The target is an HPt domain-containing protein from Sphingobacterium.

Target sequence: MSKYLYIQPDLIKNNMFGDDQMIKTFIGMYLTHCQTDFNNLSQAVEQQDLAEISSKAHHMKPTMAYIGAKELHVQFQVLETAARRGTDLALILPLFHDLKKQFNHVMMELDHFYSSLS

Starting antibody Fv, numbered sequentially along each chain: VH: QVQLVQSGAEVRKPGASVKVSCKASGDTSSTYIISWVRQAPGQGLEWMGSILPQYGMAAYAQKFQGRVTITADESTSTAYMELSSLRSEDTAIYYCARNTVFHPELDSWGKGTLVTVSS VL: DIQMTQSPSTLSASIGDRVTITCRASEGIIDLVAWYQQKPGKAPKLLIYKDPGHQSGAPSRFSGSGSGTDFTLTISSLQPDDFATYYCQQLLFLRLTFGGGTKLEIK

The two are predicted to dock like this:
């Protein structure tokens, strides 16, 4: 990948003060934390627990903002709102599956960026 | 809940240095950030820098780069902020506060350390 | 760095009044804002952060709203304990930036 679709490396570098070692440490924590939080959201969807879906989607929003993944922040907001309003699960599942594909792409981009740092 | 206990008030002359401590107590098992925020008399809040004590990694506001050093001793759960080449405009209350990477809001604050720089 | 411009700098009001304090970010920060209350001689205290489904321990008369660059803190009916200085903070970046503060005084 010569270009990132979801993450913004310049925003990440500015937020982490431009220090490559600090950026690498932060992204290592992000890779683990974000995956764990997304797994918890996936479990809430499997359990068809609307309150938990809303709560777990809410927790994903700040971490997406930190890496510049604005599209995902919007999509997690859409999912959170739908779950909070009691939207039929048949309508939530397509939203979640699309979000899962985008999230996996973001994680691939973060891993690539992590590996590109000294 | 985390409590942050800061060292006592300091008086310094211009050109000197000061080192303020901030001891965290309570639940410190997760990764956290100690941020240093100062407030001059009658003025607003000004971020100076932050440290991840468990990694020993610090970052600084541009205004203070070169004059501030933030360190931590994880064995005592204590962070330190040292400000050098003091000027009269450095007279302020220096707060430490706690946030995390994923929750940058400052949910716990020390009581502040008054540093007075007088000629 | 993101500048946070807060207004007004001083606000005089009476007990029972509805007041609003505004904060503008120099660039879009989505809904990522926190509000702090500071009383004379004391450290700031986290009052409200950007969790629309979860409020901090703040009294219900306090509410935060806004997105993008424009944010408000509303106090629906002022109480004696509410006369303090209020600060906003952006939550998008770990390089912390605060609004200049709003001193809320008794009229």
């Amino acid at each position: 990948m010569s270009k990132y679709l979801y993450i913004q490396p310049d925003l990440i570098k500015n937020n982490m003060f431009g220090d490559d070692q600090m950026i690498k440490t932060f992204i290592g924590m992000y890779l683990t934390h974000c995956q764990t939080d997304f797994n918890n959201l996936s479990q809430a969807v499997e359990q068809q627990d609307l309150a938990e879906i809303s709560s777990k989607a809410h927790h994903m929003k700040p971490t997406m903002a930190y890496i510049g993944a604005k599209e995902l922040h919007v999509q997690f907001q859409v999912l959170e709102t739908a779950a909070r309003r009691g939207t039929d699960l048949a309508l939530i599942l397509p939203l979640f599956h699309d979000l899962k594909k985008q999230f996996n792409h973001v994680m691939m981009e973060l891993d690539h960026f992590y590996s590109s740092l000294s | 809940q985390v409590q942050l206990v800061q060292s006592g008030a300091e008086v310094r002359k211009p050109g000197a240095s000061v080192k303020v401590s901030c001891k965290a107590s309570g639940d410190t098992s997760s990764t956290y950030i100690i941020s240093w925020v100062r407030q001059a008399p009658g003025q607003g809040l000004e971020w100076m820098g932050s440290i991840l004590p468990q990694y020993g990694m610090a970052a600084y506001a541009q205004k203070f780069q070169g004059r501030v050093t933030i360190t931590a001793d994880e064995s005592t759960s204590t962070a330190y902020m040292e400000l050098s080449s003091l000027r009269s405009e450095d007279t302020a209350i220096y707060y430490c506060a706690r946030n995390t990477v994923f929750h940058p809001e400052l949910d716990s604050w020390g009581k502040g350390t008054l540093v007075t720089v007088s000629s | 760095d993101i500048q946070m411009t807060q207004s007004p700098s001083t606000l005089s009001a009476s007990i029972g009044d509805r007041v609003t304090i505004t904060c503008r970010a120099s660039e879009g920060i989505i809904d990522l804002v926190a509000w702090y209350q500071q009383k004379p001689g004391k450290a700031p205290k986290l009052l409200i952060y950007k969790d629309p489904g979860h409020q901090s321990g703040a009294p219900s008369r306090f509410s935060g709203s806004g997105s993008g660059t424009d944010f408000t803190l509303t106090i629906s009916s002022l109480q004696p304990d509410d006369f303090a200085t209020y600060y906003c903070q952006q939550l998008l970046f770990l390089r912390l930036t605060f609004g200049g503060g709003t001193k809320l005084e008794i009229k």

All structures and outcomes here are computed predictions, and none has been tested experimentally.

## Variant 1: VH F102I

VH F102, in CDR-H3, packs against target Y30, H33 and T63. If F102I is made, the binder is predicted to bind worse, so the starting design stays. The variant has no reliable pose to inspect. Isoleucine is hydrophobic too, but probably cannot replace a flat ring among the target's aromatic side chains.

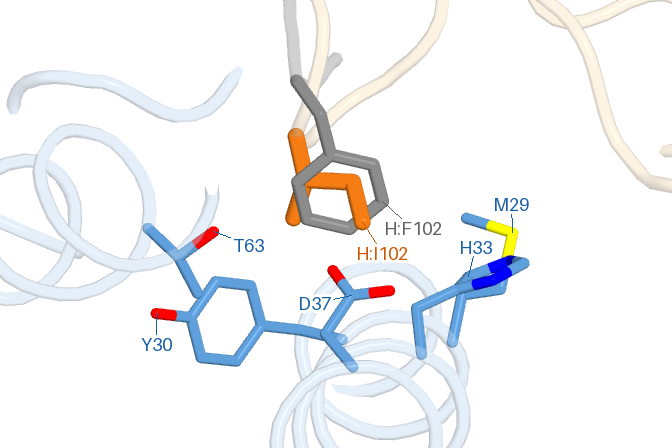
VH F102I near target Y30, H33 and T63, with the old side chain gray, the new one orange and target residues blue. Dashes in these pictures mark polar contacts in a single prediction; the text goes by what most predictions agree on, which may be fewer bonds.

## Variant 2: VH F102H

VH F102H puts a different ring against the same three target residues. Its predicted effect on binding is negative, and phenylalanine stays. Again the pose is uncertain. Histidine is smaller and more polar, which suggests that the site needs a ring that is both large and nonpolar.

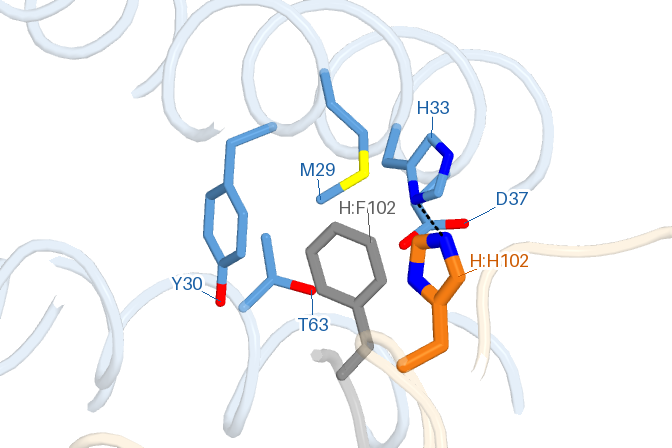
VH F102H near target Y30, H33 and T63.

## Variant 3: VL L32A

VL L32, in CDR-L1, only grazes target A65. For L32A, predicted binding is lower, and the mutation is dropped. No dependable pose emerges, and so slight a contact hardly explains the loss. The leucine may support the neighboring binding loops.

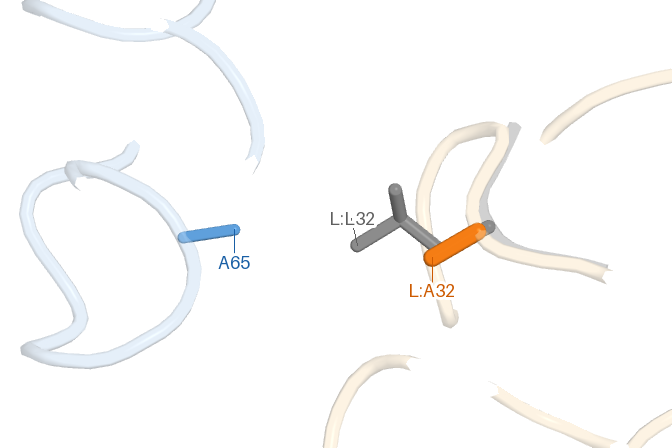
VL L32A near target A65.

## Variant 4: VL L94V

VL L94, in CDR-L3, hydrogen-bonds through its backbone to target N15 and packs against target F26 and Y66. After L94V, modelled binding falls below that of the starting design, so leucine stays. The variant cannot be placed with confidence. Valine is shorter and branches next to the backbone, so it may fail to reach the target's rings.

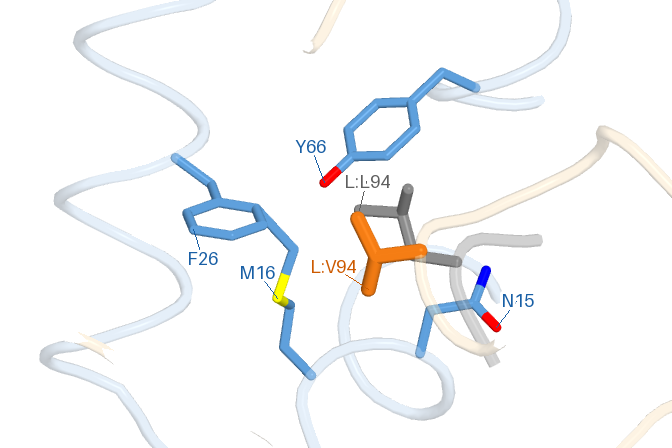
VL L94V near target N15, F26 and Y66.

## Variant 5: VL L92P

VL L92, also in CDR-L3, rests on target A65. With L92P, the binder is expected to bind about equally well, and the mutation is not kept. The pose shifts, leaving proline just brushing target N15 and Y66. VL I29 gains target L11 and VL I30 gains target A65 and Y66, while VH V101 loses target Y30 and VH F102 loses target T63. These changes plausibly cancel.

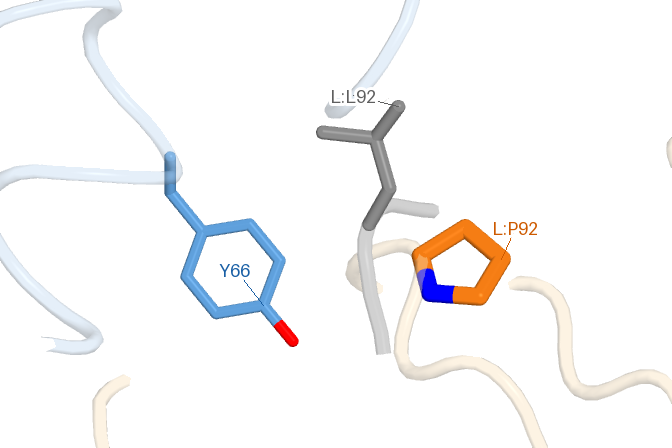
VL L92P near target Y66, with the old binder laid onto the new pose.

## Variant 6: VL I30Y

VL I30, in CDR-L1, packs against target H73. The predicted effect of I30Y on binding is strongly positive, making this the best design so far. Tyrosine keeps target H73 and also reaches A65, although VH F102 loses target T63. The longer, flatter side chain probably covers this helical surface more fully.

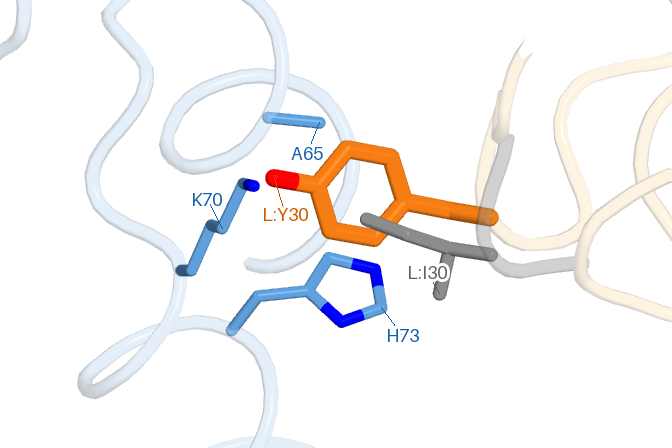
VL I30Y near target A65, K70 and H73.

## Variant 7: VL L94H

In the best design so far, VL L94 has its backbone bond to target N15 and packs against N15 and F26. For L94H, predicted binding is steady, so leucine remains. Histidine preserves the backbone bond, packs against target F17 and F26, and hydrogen-bonds to target Y30. Unlike valine, it seems long enough to fill the site, but the cost of burying a polar ring may offset its new bond.

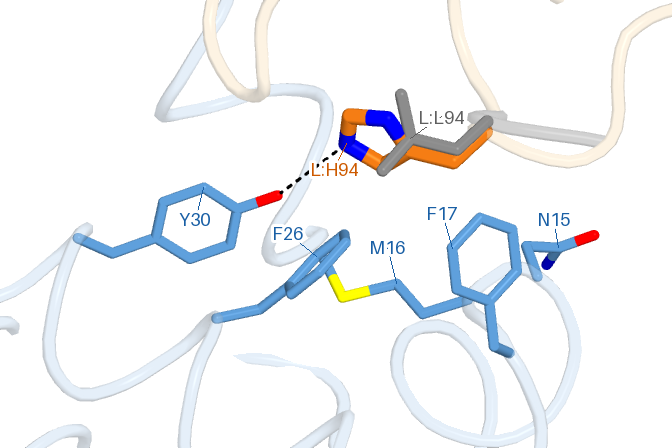
VL L94H near target N15, F17, F26 and Y30.

## Variant 8: VL K50R

VL K50, in CDR-L2, lies against target P62. After K50R, modelled binding moves neither up nor down, and the mutation is left out. Arginine gives up that contact and only skims target H58. The charge is unchanged, and the lost packing apparently matters little.

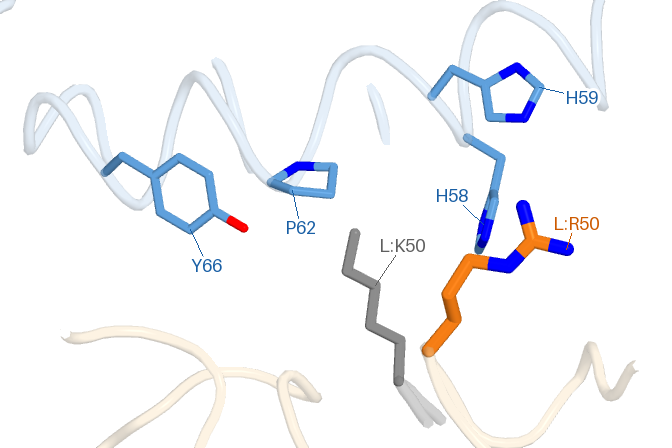
VL K50R near target H58 and P62.

## Variant 9: VH A58Y

VH A58, in CDR-H2, makes only glancing contact with target M22. If A58Y is made, the binder is predicted to bind worse, so alanine stays. Tyrosine merely brushes target F17 and M22, while VH M57 loses target Q21 and VH V101 loses target Y30. The added bulk seems to disturb existing packing without finding a pocket of its own.

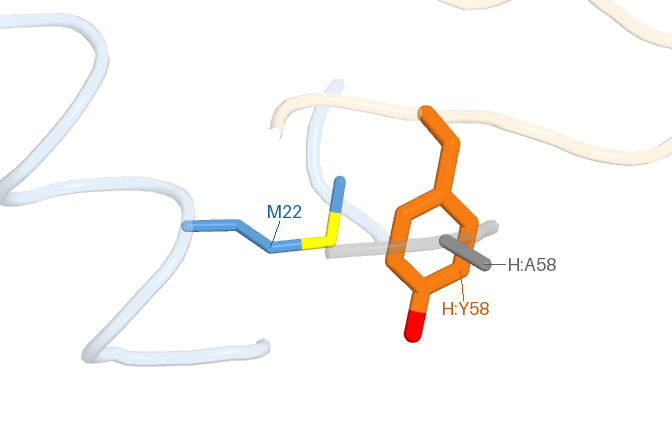
VH A58Y near target M22.

## Variant 10: VH M57L/VL Y30I

VH M57, in CDR-H2, spans target Q21, M22 and T25, while VL Y30 covers target A65 and H73. The predicted effect of M57L/Y30I is strongly negative, and neither mutation is kept. VH L57 holds only target T25 and VL I30 only target H73, though VL L91 gains a backbone hydrogen bond to target Y66. Undoing the helpful tyrosine probably contributes, but this pair cannot separate the two effects.

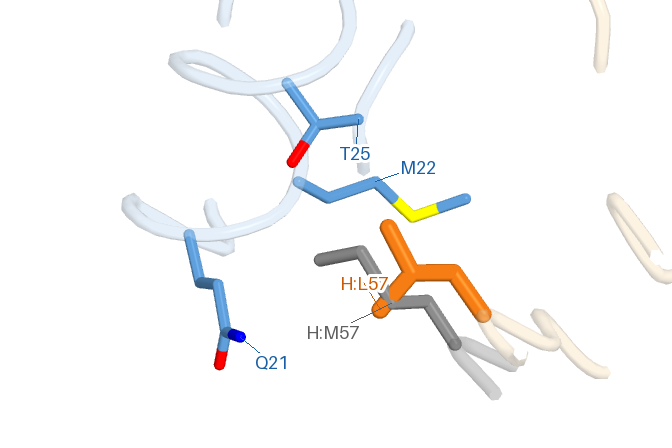
VH M57L near target Q21, M22 and T25.

## Variant 11: VH M57Q

VH M57Q places a polar side chain of similar length where methionine meets target Q21, M22 and T25. Predicted binding is about level, and methionine remains. Glutamine packs only against target M22, while VH S50 gains target F17 and VL R95 loses it. Methionine's wider contacts therefore seem dispensable.

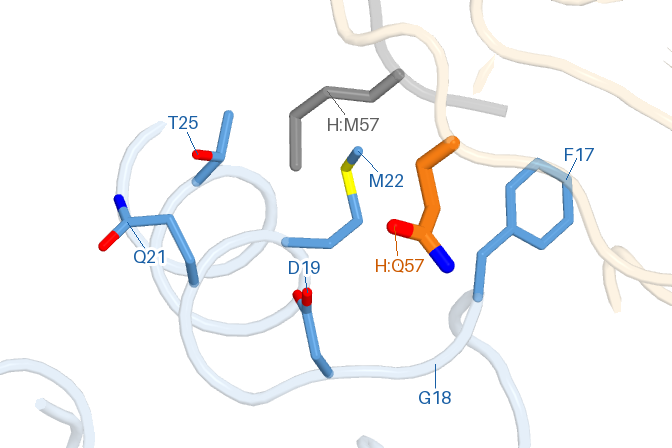
VH M57Q near target Q21, M22 and T25.

## Variant 12: VH Y55L

VH Y55, in CDR-H2, packs against target T25 and M29. After Y55L, modelled binding stays close to that of the best design so far, which is retained. Leucine only grazes target T25, and VH M57 loses target Q21. This edge of the interface appears to tolerate thinner packing.

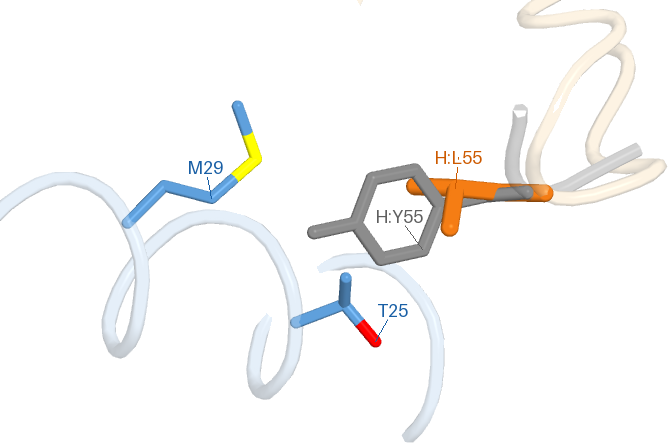
VH Y55L near target T25 and M29.

## Variant 13: VL F93S

VL F93, in CDR-L3, packs against target L11 and N15. With F93S, the binder is predicted to bind better, and this becomes the best design so far. Serine still touches target N15 and hydrogen-bonds to its backbone, while VH I33 and S50 gain contact with target F17. A small polar residue may suit this helix end and let the antibody settle closer around the adjoining loop.

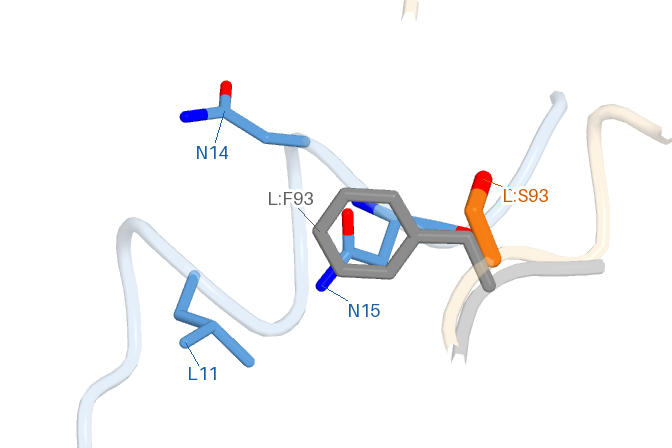
VL F93S near target L11, N14 and N15.

## Variant 14: VH A59L/VL L32T

VH A59, in CDR-H2, sits against target F17, and VL L32 now packs against target Y66. The predicted effect of A59L/L32T is strongly negative, so both are discarded. VH L59 touches target F17 and M22, and VH M57 gains target F26, but VH I33, S50 and L52 all lose target F17. VL T32 only grazes target A65. Crowding around target F17 and shrinking VL L32 could each be responsible.

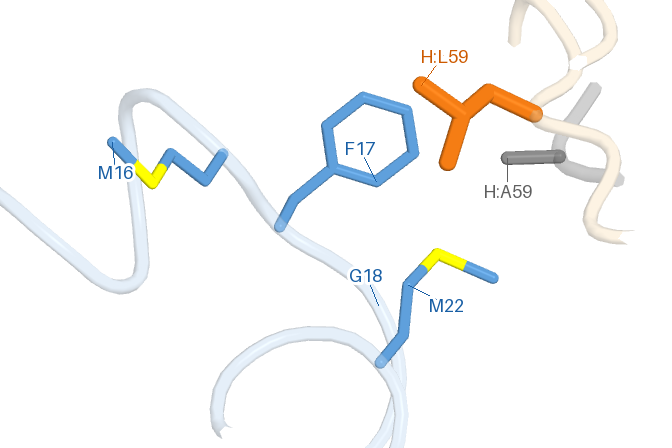
VH A59L near target F17 and M22.

## Variant 15: VL D51S/L94P

VL D51, in CDR-L2, lightly touches target H58. VL L94 makes a backbone-to-backbone hydrogen bond with target N15 and packs against target F17 and F26. For D51S/L94P, predicted binding is far lower, and neither is kept.

VL S51 has no lasting contact. VL P94 touches target N15, M16 and F17 but loses F26 and the hydrogen bond. VH V101, VH P104 and VL R95 also lose target Y30, Y66 and F17, respectively. Proline lacks a backbone NH and has little reach, making it the likelier cause, though it is not tested alone.

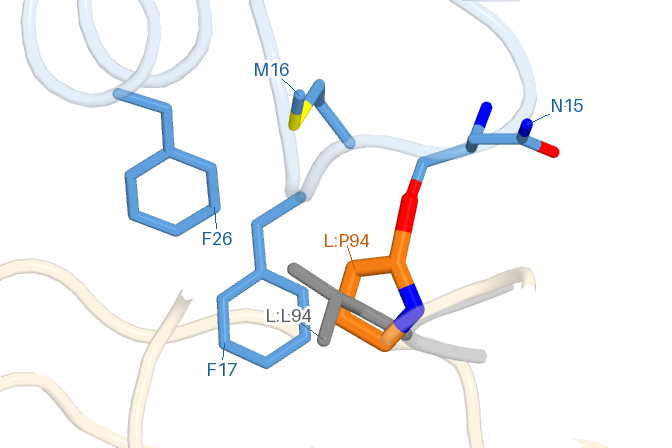
VL L94P near target N15, M16, F17 and F26.

## Variant 16: VL Y30I

VL Y30 now covers target A65, K70 and H73. After Y30I alone, modelled binding moves downward, so tyrosine stays. Isoleucine retains target A65 and H73 but misses K70. This again suggests that the broader coverage of the ring is what helps.

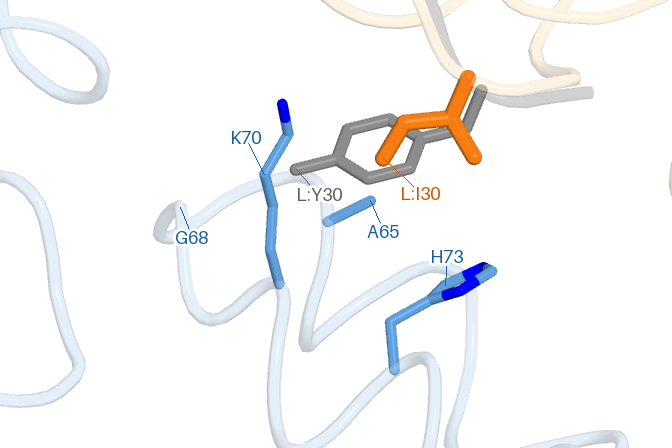
VL Y30I near target A65, K70 and H73.

## Variant 17: VH P104Y/VL K50R

VH P104, in CDR-H3, packs against target Y66, while VL K50 now has no persistent target contact. If P104Y/K50R is made, the binder is predicted to bind better, and both mutations are carried forward.

VH Y104 keeps the contact with target Y66, and VH V101 gains a backbone hydrogen bond to target Y30. Framework residue VH W47 meets target F17 as VH I33 and L52 lose it. VL R50 lies near target K61, a pairing of like charges that is unlikely to help. Since K50R looked neutral in an earlier design, tyrosine's larger surface may explain the gain, but P104Y is not tested alone.

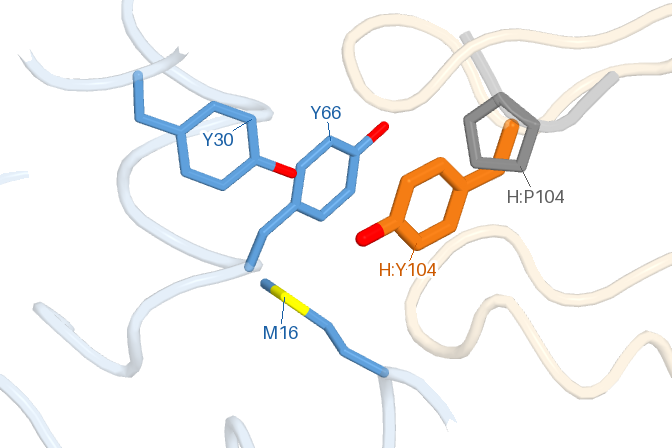
VH P104Y near target M16, Y30 and Y66.

## The resulting design

The best design overall carries VH P104Y and VL I30Y/K50R/F93S. It is predicted to bind far better than the starting design, and its interface is modelled with confidence.

Final sequence: VH: QVQLVQSGAEVRKPGASVKVSCKASGDTSSTYIISWVRQAPGQGLEWMGSILPQYGMAAYAQKFQGRVTITADESTSTAYMELSSLRSEDTAIYYCARNTVFHYELDSWGKGTLVTVSS VL: DIQMTQSPSTLSASIGDRVTITCRASEGIYDLVAWYQQKPGKAPKLLIYRDPGHQSGAPSRFSGSGSGTDFTLTISSLQPDDFATYYCQQLLSLRLTFGGGTKLEIK

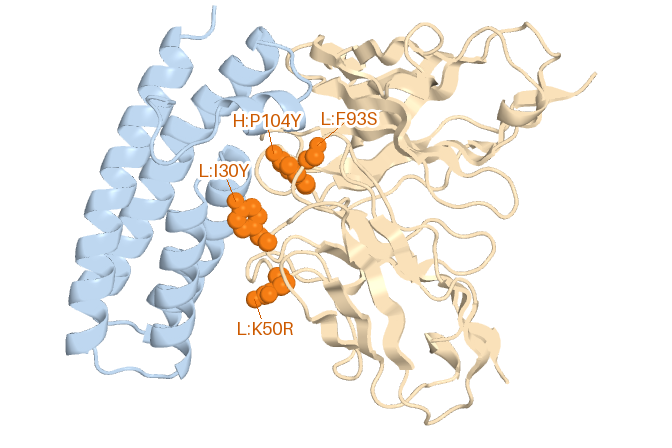
The whole final complex, with the target pale blue, the binder pale orange and side chains that differ from the start as orange spheres.

## What this target wants

The predictions favor hydrophobic and aromatic packing around target F17, F26, Y30 and Y66, supported by backbone hydrogen bonds. They favor phenylalanine at VH 102, against target M29, Y30 and H33, and tyrosine at VL 30, across target A65, K70 and H73. Tyrosine at VH 104, beside target Y66, also looks useful, though it is only seen together with VL K50R.

Near target N15, the predictions favor a small polar serine at VL 93. At VL 94 they favor leucine or histidine, which reach target F26 and preserve the backbone bond to target N15. The final model also pairs VL D31 with target K61 in a salt bridge, whose contribution is untested.

VH 55 and 57 each tolerate a substitution with little predicted change. The predictions argue against smaller side chains at VH 102, VL 30 and VL 32, against valine at VL 94, and against bulk at VH 58. Leucine at VH 59 and proline at VL 94 also look risky, although each appears only alongside another mutation.